The starting design is a 119-residue nanobody (VHH) set against a mostly helical surface of its target, a DUF2551 domain-containing protein from Euryarchaeota.

Target sequence: MRSPHEIKAVIEGRLRMYLSRDQTGVRHAMLKLFLKIKTLTIAKICELLNRRFKISYHSVAAMVGIIASRIGILHVMKNKEGTHSVYQIKEQYADLVAGIVGAV

Starting binder sequence: EVQLVESGGGLVQAGGSLRLSCAASGFTFIDYTMYWYRQAPGKQRVVVASISIIGTTTYSNSVKGRFTISRDNAKNTVYLQMNSLKPEDTAVYYCARLQFIRGTYRLHWGQGTQVTVSS

Predicted complex (target, then binder):
Amino acid sequence: MRSPHEIKAVIEGRLRMYLSRDQTGVRHAMLKLFLKIKTLTIAKICELLNRRFKISYHSVAAMVGIIASRIGILHVMKNKEGTHSVYQIKEQYADLVAGIVGAV
Amino acid sequence: EVQLVESGGGLVQAGGSLRLSCAASGFTFIDYTMYWYRQAPGKQRVVVASISIIGTTTYSNSVKGRFTISRDNAKNTVYLQMNSLKPEDTAVYYCARLQFIRGTYRLHWGQGTQVTVSS
């Protein structure tokens, strides 16, 4: 059984590996969105990232999937009507993510 | 309540060394990235170094190669070893921890410790 500290350490390693491959800055930018905005849809992330990047909806969805499942830092929920997935950073990892992406 | 208490500051001649300490309490220290900031007279507070929960360190360009951040998780303490000190390192040094609340972050820091480097 892993302690909360051990889980955070694993997540830090995953985040650093993910960001080490961020040649354009888009991965950093996506993580910063989750720190700034409580709940996000794929469509909203795509809209916001396309202010600075050229990125398809499918690429955004793939990136969010990695962040949610392989890194493990997002809650995945449904909107009130049950029609769309919404994503929110898990509160216990927000401080860790902020430190890694340099959002200060 | 979160408390961060900096110590180890003082007067030192240029080229000298100091070691700052920061005693932490009121939170689970091992779960947080820890930072050192400094504020020179008339300037804004800026980050100089950080150390993550897995020990990864970062430094501002102005202190790289001269300063070393470290942590002792058993003592809930973070350190800043400052070597080859220059008059431009004169500042109040603050230990800090980041906390995110409701999509914003807060820095928690202590009262600071004065470092004065004479020429």

Every structure and binding effect here is computed, not measured. Residues are numbered sequentially along each chain, without an antibody numbering scheme, and all substitutions are in the binder.

In the binder's CDR1 loop, Ile30 and Asp31 hydrogen-bond to target His5, Asp31 also bonds to target Lys8, and Tyr32 rests against target Asp95. In CDR2, Ser52, Ile53, Ile54 and Thr56 line the target helix bearing Lys8, Ala9, Glu12 and Arg16. In CDR3, Leu98, Phe100 and Tyr105 together cover target Leu35, Ala94, Asp95, Ala98 and Val104. This is the initial working design, meaning the best so far, on which each substitution is made and against which it is judged.

Evaluate Leu107Trp in CDR3: better binder, worse binder, or equivalent?

Prediction: A far better binder, which becomes the working design. Leucine has no steady contact with the target, whereas tryptophan lies against target Val104, probably because its large ring reaches nonpolar surface that leucine cannot. Elsewhere, binder Phe100 trades target Leu35 for Glu91, and binder Leu98 leaves target Ala98.

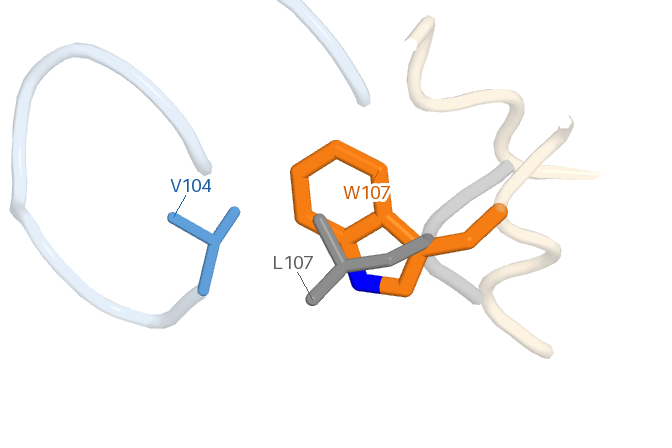
Leu107Trp beside target Val104, with the old side chain in gray, the new one in orange and the target in blue. Only one of the repeated predictions is pictured each time, with dashes for its possible hydrogen bonds; the description keeps to bonds found in a majority of the models.

Statement: Ile54His in CDR2 would impair recognition of the target. True?

Prediction: True, recognition would be severely impaired. Isoleucine sits against target Ala9 and Glu12 and makes a backbone hydrogen bond to the latter. The histidine design cannot be placed reliably, which suggests that a polar ring fits this helix face poorly.

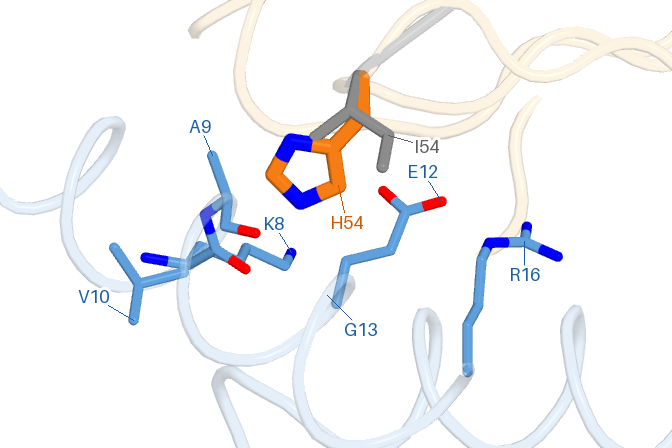
Ile54His laid onto the earlier design's pose, near target Ala9, Glu12 and Gly13.

Is it true, as a colleague thinks, that the Ile53Thr design, altered in CDR2, binds more poorly than the working design?

Prediction: Yes, far more poorly. Isoleucine covers target Lys8 and Ala9, and with threonine no convincing complex emerges. Threonine keeps the branched shape but is smaller and more polar, so lost nonpolar packing is a likely cause.

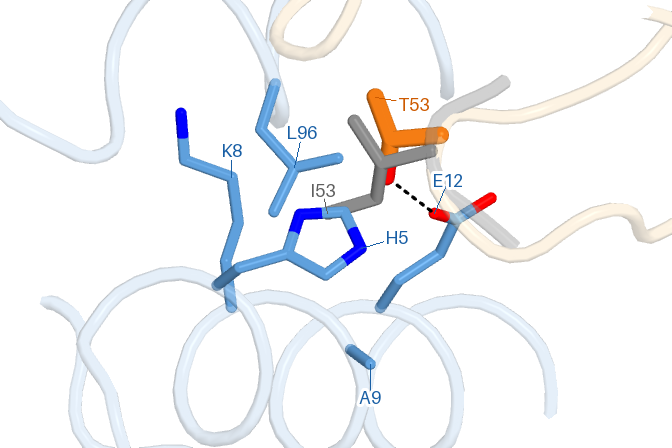
Ile53Thr with target Lys8, Ala9 and Glu12.

Does Ile53Tyr improve binding to the target?

Prediction: No, it makes binding much worse. The packing against target Lys8 and Ala9 gives way to an uncertain pose. Since a smaller and a larger residue both fare badly, the site seems to depend on isoleucine's shape and aliphatic character.

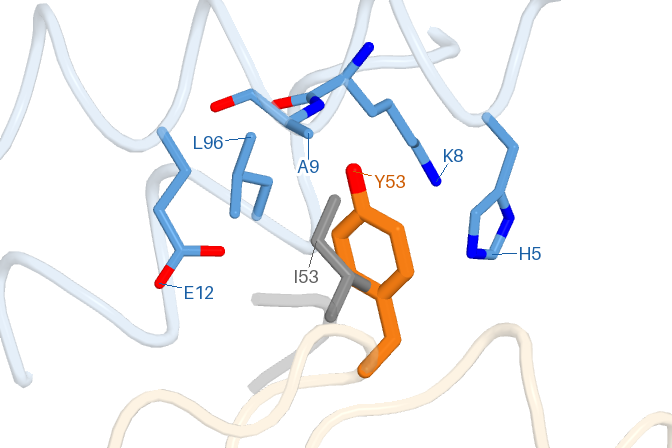
Ile53Tyr among target His5, Lys8, Ala9, Glu12 and Leu96.

Does Ser52Gln in CDR2 do anything to binding at all?

Prediction: Yes, it weakens it greatly. Serine hydrogen-bonds to target Glu12, while the glutamine design finds no dependable position. Glutamine can also donate hydrogen bonds, but may be too long for the space.

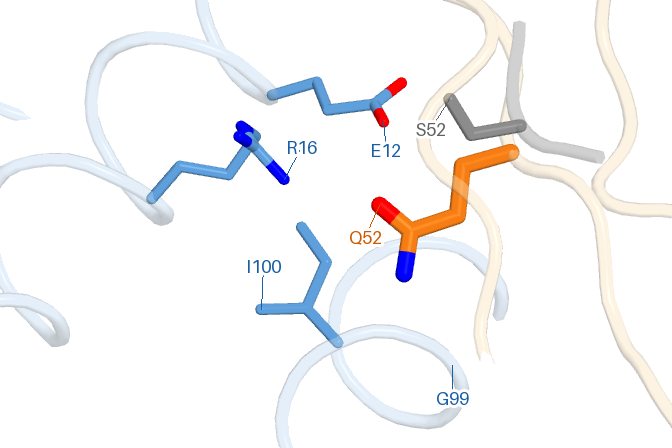
Ser52Gln near target Glu12, Arg16, Gly99 and Ile100.

What is the consequence of Thr33Phe in CDR1 for target engagement?

Prediction: Probably stronger engagement, and the substitution is carried forward. Threonine makes no lasting contact, but phenylalanine meets target Glu12, Leu96, Gly99 and Ile100. The ring appears to fill a largely nonpolar space between helices, outweighing a contact lost between binder Tyr105 and target Leu35.

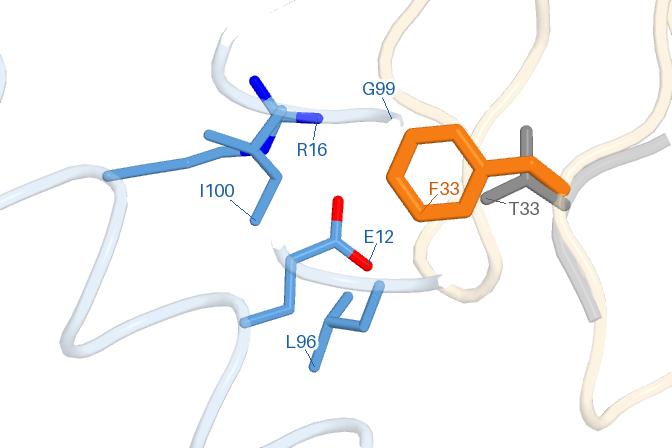
Thr33Phe with target Glu12, Leu96, Gly99 and Ile100.

Evaluate Ile101Ser in CDR3: better binder, worse binder, or equivalent?

Prediction: About equivalent, so isoleucine stays. Either residue only grazes target Glu91, leaving little apparent packing to lose.

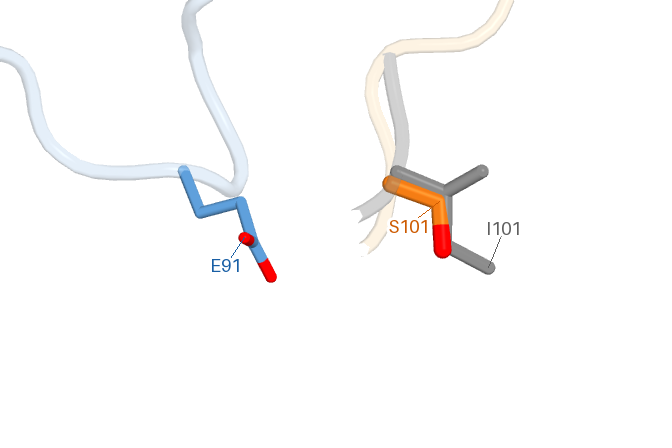
Ile101Ser beside target Glu91.

Statement: Ser52Glu would impair recognition of the target. True?

Prediction: True, and by a wide margin. Serine's hydrogen bond to target Glu12 is replaced by no clear binding arrangement. Repulsion between the glutamates may contribute, but neutral glutamine also does badly, pointing to size as a shared problem.

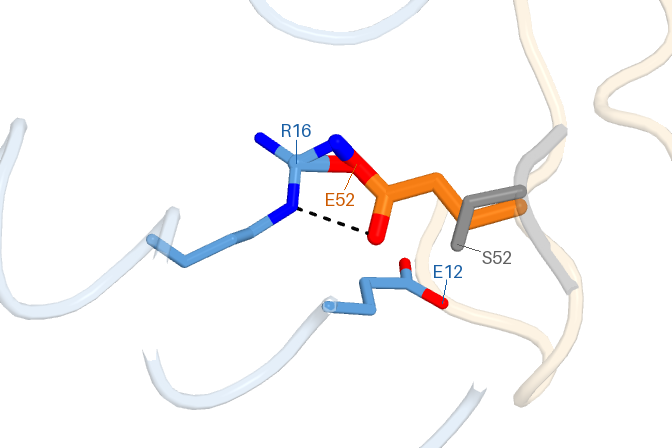
Ser52Glu with target Glu12 and Arg16.

A colleague thinks that Phe100Lys in CDR3 gives a poorer binder than the working design. Is that so?

Prediction: Yes, a much poorer one. Phenylalanine lies across target Glu91 and Ala94, while lysine keeps only the Ala94 contact and gains no salt bridge with the nearby acidic residues. A broad ring seems more useful here than a flexible, positively charged chain.

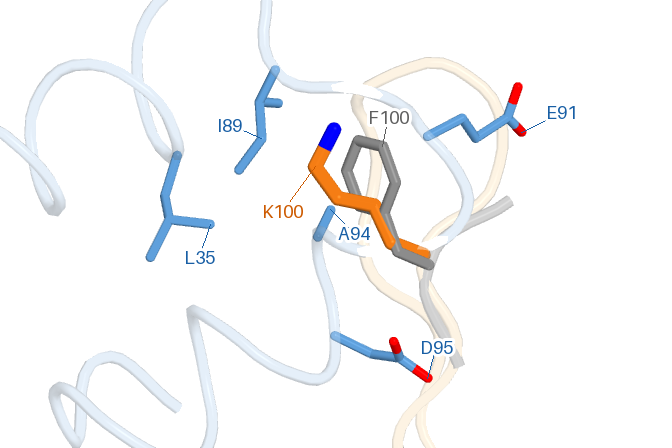
Phe100Lys near target Glu91, Ala94 and Asp95.

Does Tyr32Arg in CDR1 improve binding to the target?

Prediction: No, it makes binding worse. Tyrosine leans on target Asp95. Arginine forms a salt bridge with that residue, but brings its positive charge close to target Lys8, and binder Phe33 loses touch with target Glu12. Repulsion and lost packing plausibly cost more than the bridge returns.

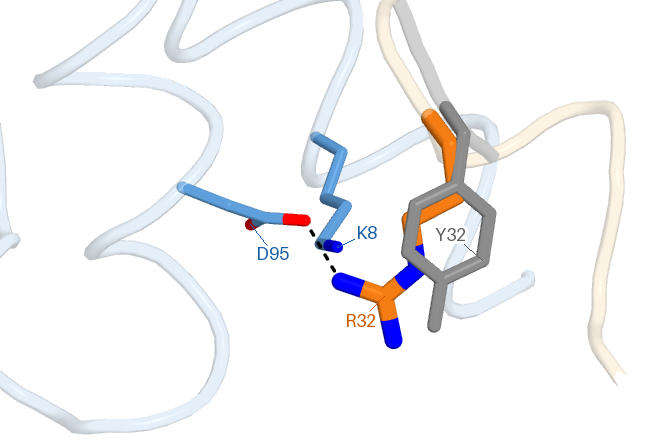
Tyr32Arg with target Lys8 and Asp95.

Does Ile53Lys have any effect on binding?

Prediction: Yes, it weakens it sharply. In the working design, isoleucine touches target Lys8 and Ala9 and has a backbone hydrogen bond to target Glu12. The lysine design has no trustworthy pose. Charge near target Lys8 may add to the loss of isoleucine's fit, a loss shared with threonine and tyrosine.

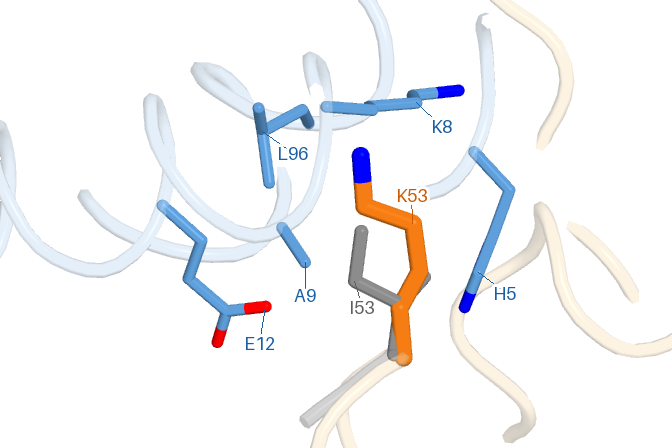
Ile53Lys laid onto the earlier design's pose, near target Lys8, Ala9 and Glu12.

What does Ile101His mean for target engagement?

Prediction: Probably no real change, and it is not kept. Like isoleucine and serine, histidine merely brushes target Glu91, consistent with a tolerant position at the rim of the interface.

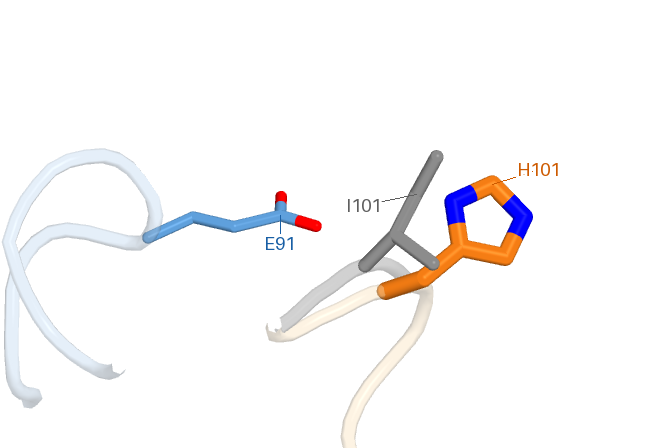
Ile101His beside target Glu91.

Evaluate Phe100Tyr: better binder, worse binder, or equivalent?

Prediction: Roughly equivalent, so phenylalanine remains. Both rings rest on target Glu91 and Ala94. Set beside the lysine result, this suggests that the ring does the work and the hydroxyl adds little.

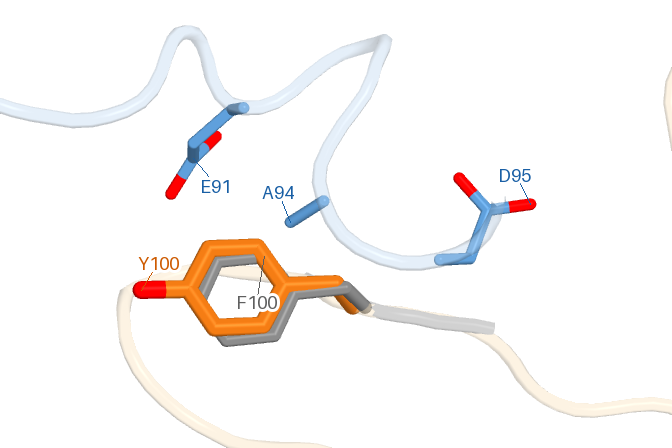
Phe100Tyr with target Glu91, Ala94 and Asp95.

Statement: Tyr105Phe in CDR3 would impair recognition of the target. True?

Prediction: Not true; recognition would improve, and this becomes the working design. Tyrosine at this stage contacts target Ala94, whereas phenylalanine also reaches target Leu35 and Ala98. Burying a hydroxyl without a partner is costly, so removing it may let the ring settle into this nonpolar patch.

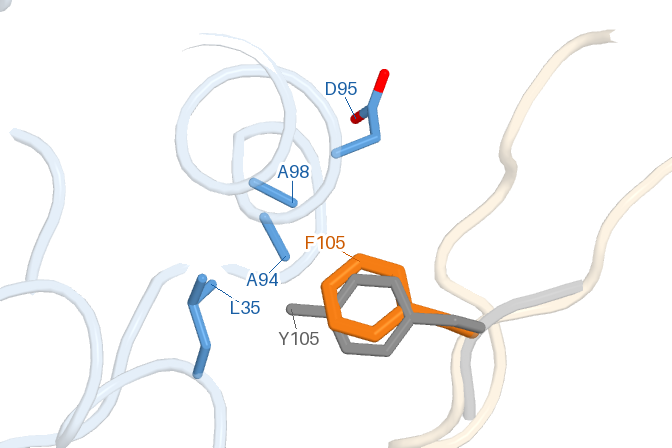
Tyr105Phe among target Leu35, Ala94, Asp95 and Ala98.

Does the Ser52Ile design bind more poorly than the working design, as a colleague supposes?

Prediction: Yes, far more poorly. Isoleucine's side chain cannot reproduce serine's hydrogen bond to target Glu12, and the binder's placement becomes uncertain. Polar, charged and nonpolar replacements all do badly, and all are bulkier than serine, which implies a need for a small hydrogen-bonding residue.

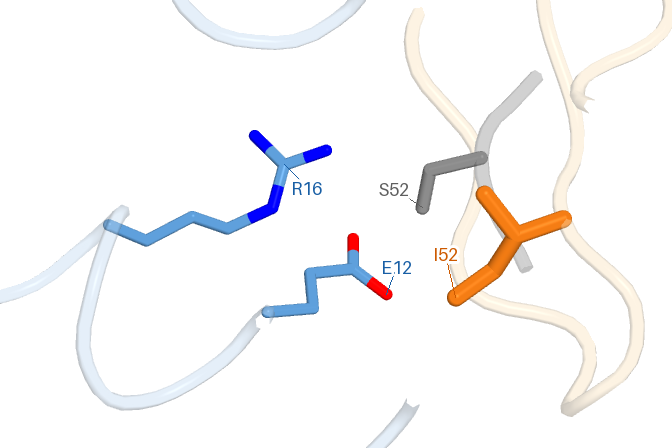
Ser52Ile with target Glu12 and Arg16.

Does Tyr35Trp in CDR1 improve binding to the target?

Prediction: No, it is roughly neutral, and tyrosine is retained. Tryptophan turns a glancing touch on target Gly99 into fuller packing, but a backbone hydrogen bond between binder Gly103 and target Glu91 disappears. The gain and loss may cancel.

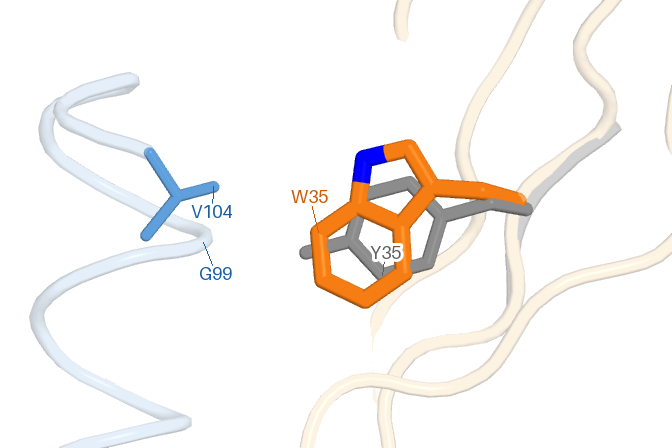
Tyr35Trp near target Gly99 and Val104.

With Phe105 now in the binder, does Phe100Tyr do anything to binding?

Prediction: Not really, it is again about neutral and is not adopted. Either ring contacts target Glu91 and Ala94, so the change at binder position 105 seems to create no role for the hydroxyl.

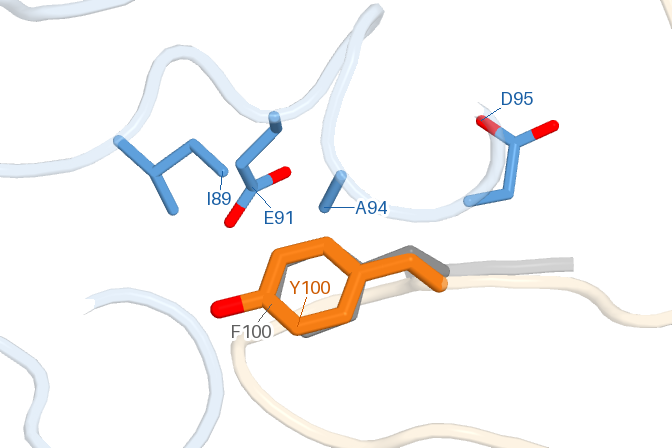
Phe100Tyr with target Ile89, Glu91, Ala94 and Asp95.

What is the consequence of Leu98Pro in CDR3 for target engagement?

Prediction: Probably much weaker engagement. Leucine rests on target Val104, while proline contacts target Asp95 instead. Binder Phe105 also picks up that aspartate, binder Tyr32 loses it, and binder Gly103 loses its backbone hydrogen bond to target Glu91. Such scattered changes suggest that proline's constrained backbone reshapes the loop.

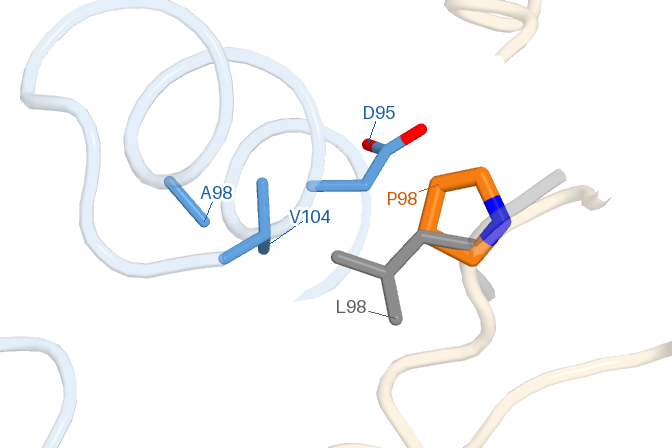
Leu98Pro near target Asp95, Ala98 and Val104.

The best design overall carries Thr33Phe, Tyr105Phe and Leu107Trp. It is predicted to bind far better than the starting design, and its interface is modelled with confidence.

Final binder sequence: EVQLVESGGGLVQAGGSLRLSCAASGFTFIDYFMYWYRQAPGKQRVVVASISIIGTTTYSNSVKGRFTISRDNAKNTVYLQMNSLKPEDTAVYYCARLQFIRGTFRWHWGQGTQVTVSS

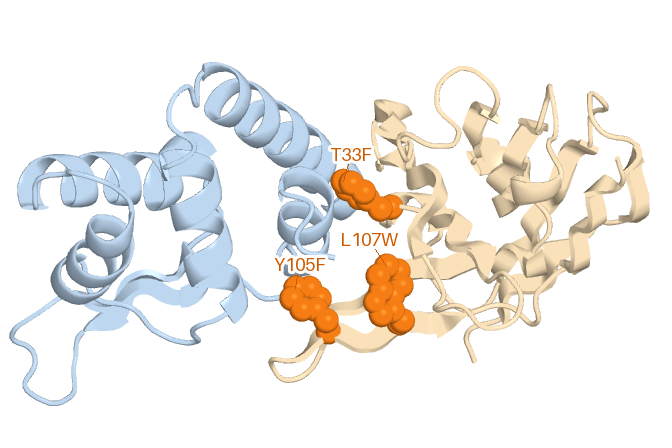
The whole final complex, with the target in pale blue, the binder in pale orange and the side chains that differ from the start as orange spheres.

Against this target, the predictions favor aromatic rings on nonpolar surface: binder Phe33 against target Leu96, Gly99 and Ile100, binder Phe105 against target Leu35, Ala94 and Ala98, and binder Trp107 against target Val104. Binder position 100 also favors a ring, with phenylalanine and tyrosine serving about equally. In CDR2 they favor small Ser52 for its hydrogen bond to target Glu12, and aliphatic Ile53 and Ile54 along the same target helix. Binder position 101 tolerates serine or histidine, and position 35 tryptophan, without expected gain.

The predictions argue against enlarging binder Ser52, putting polar or charged groups at binder positions 53 and 54, or replacing binder Leu98 with proline. They also disfavor trading the binder's rings at positions 32 and 100 for positive charges, even with acidic target residues close by.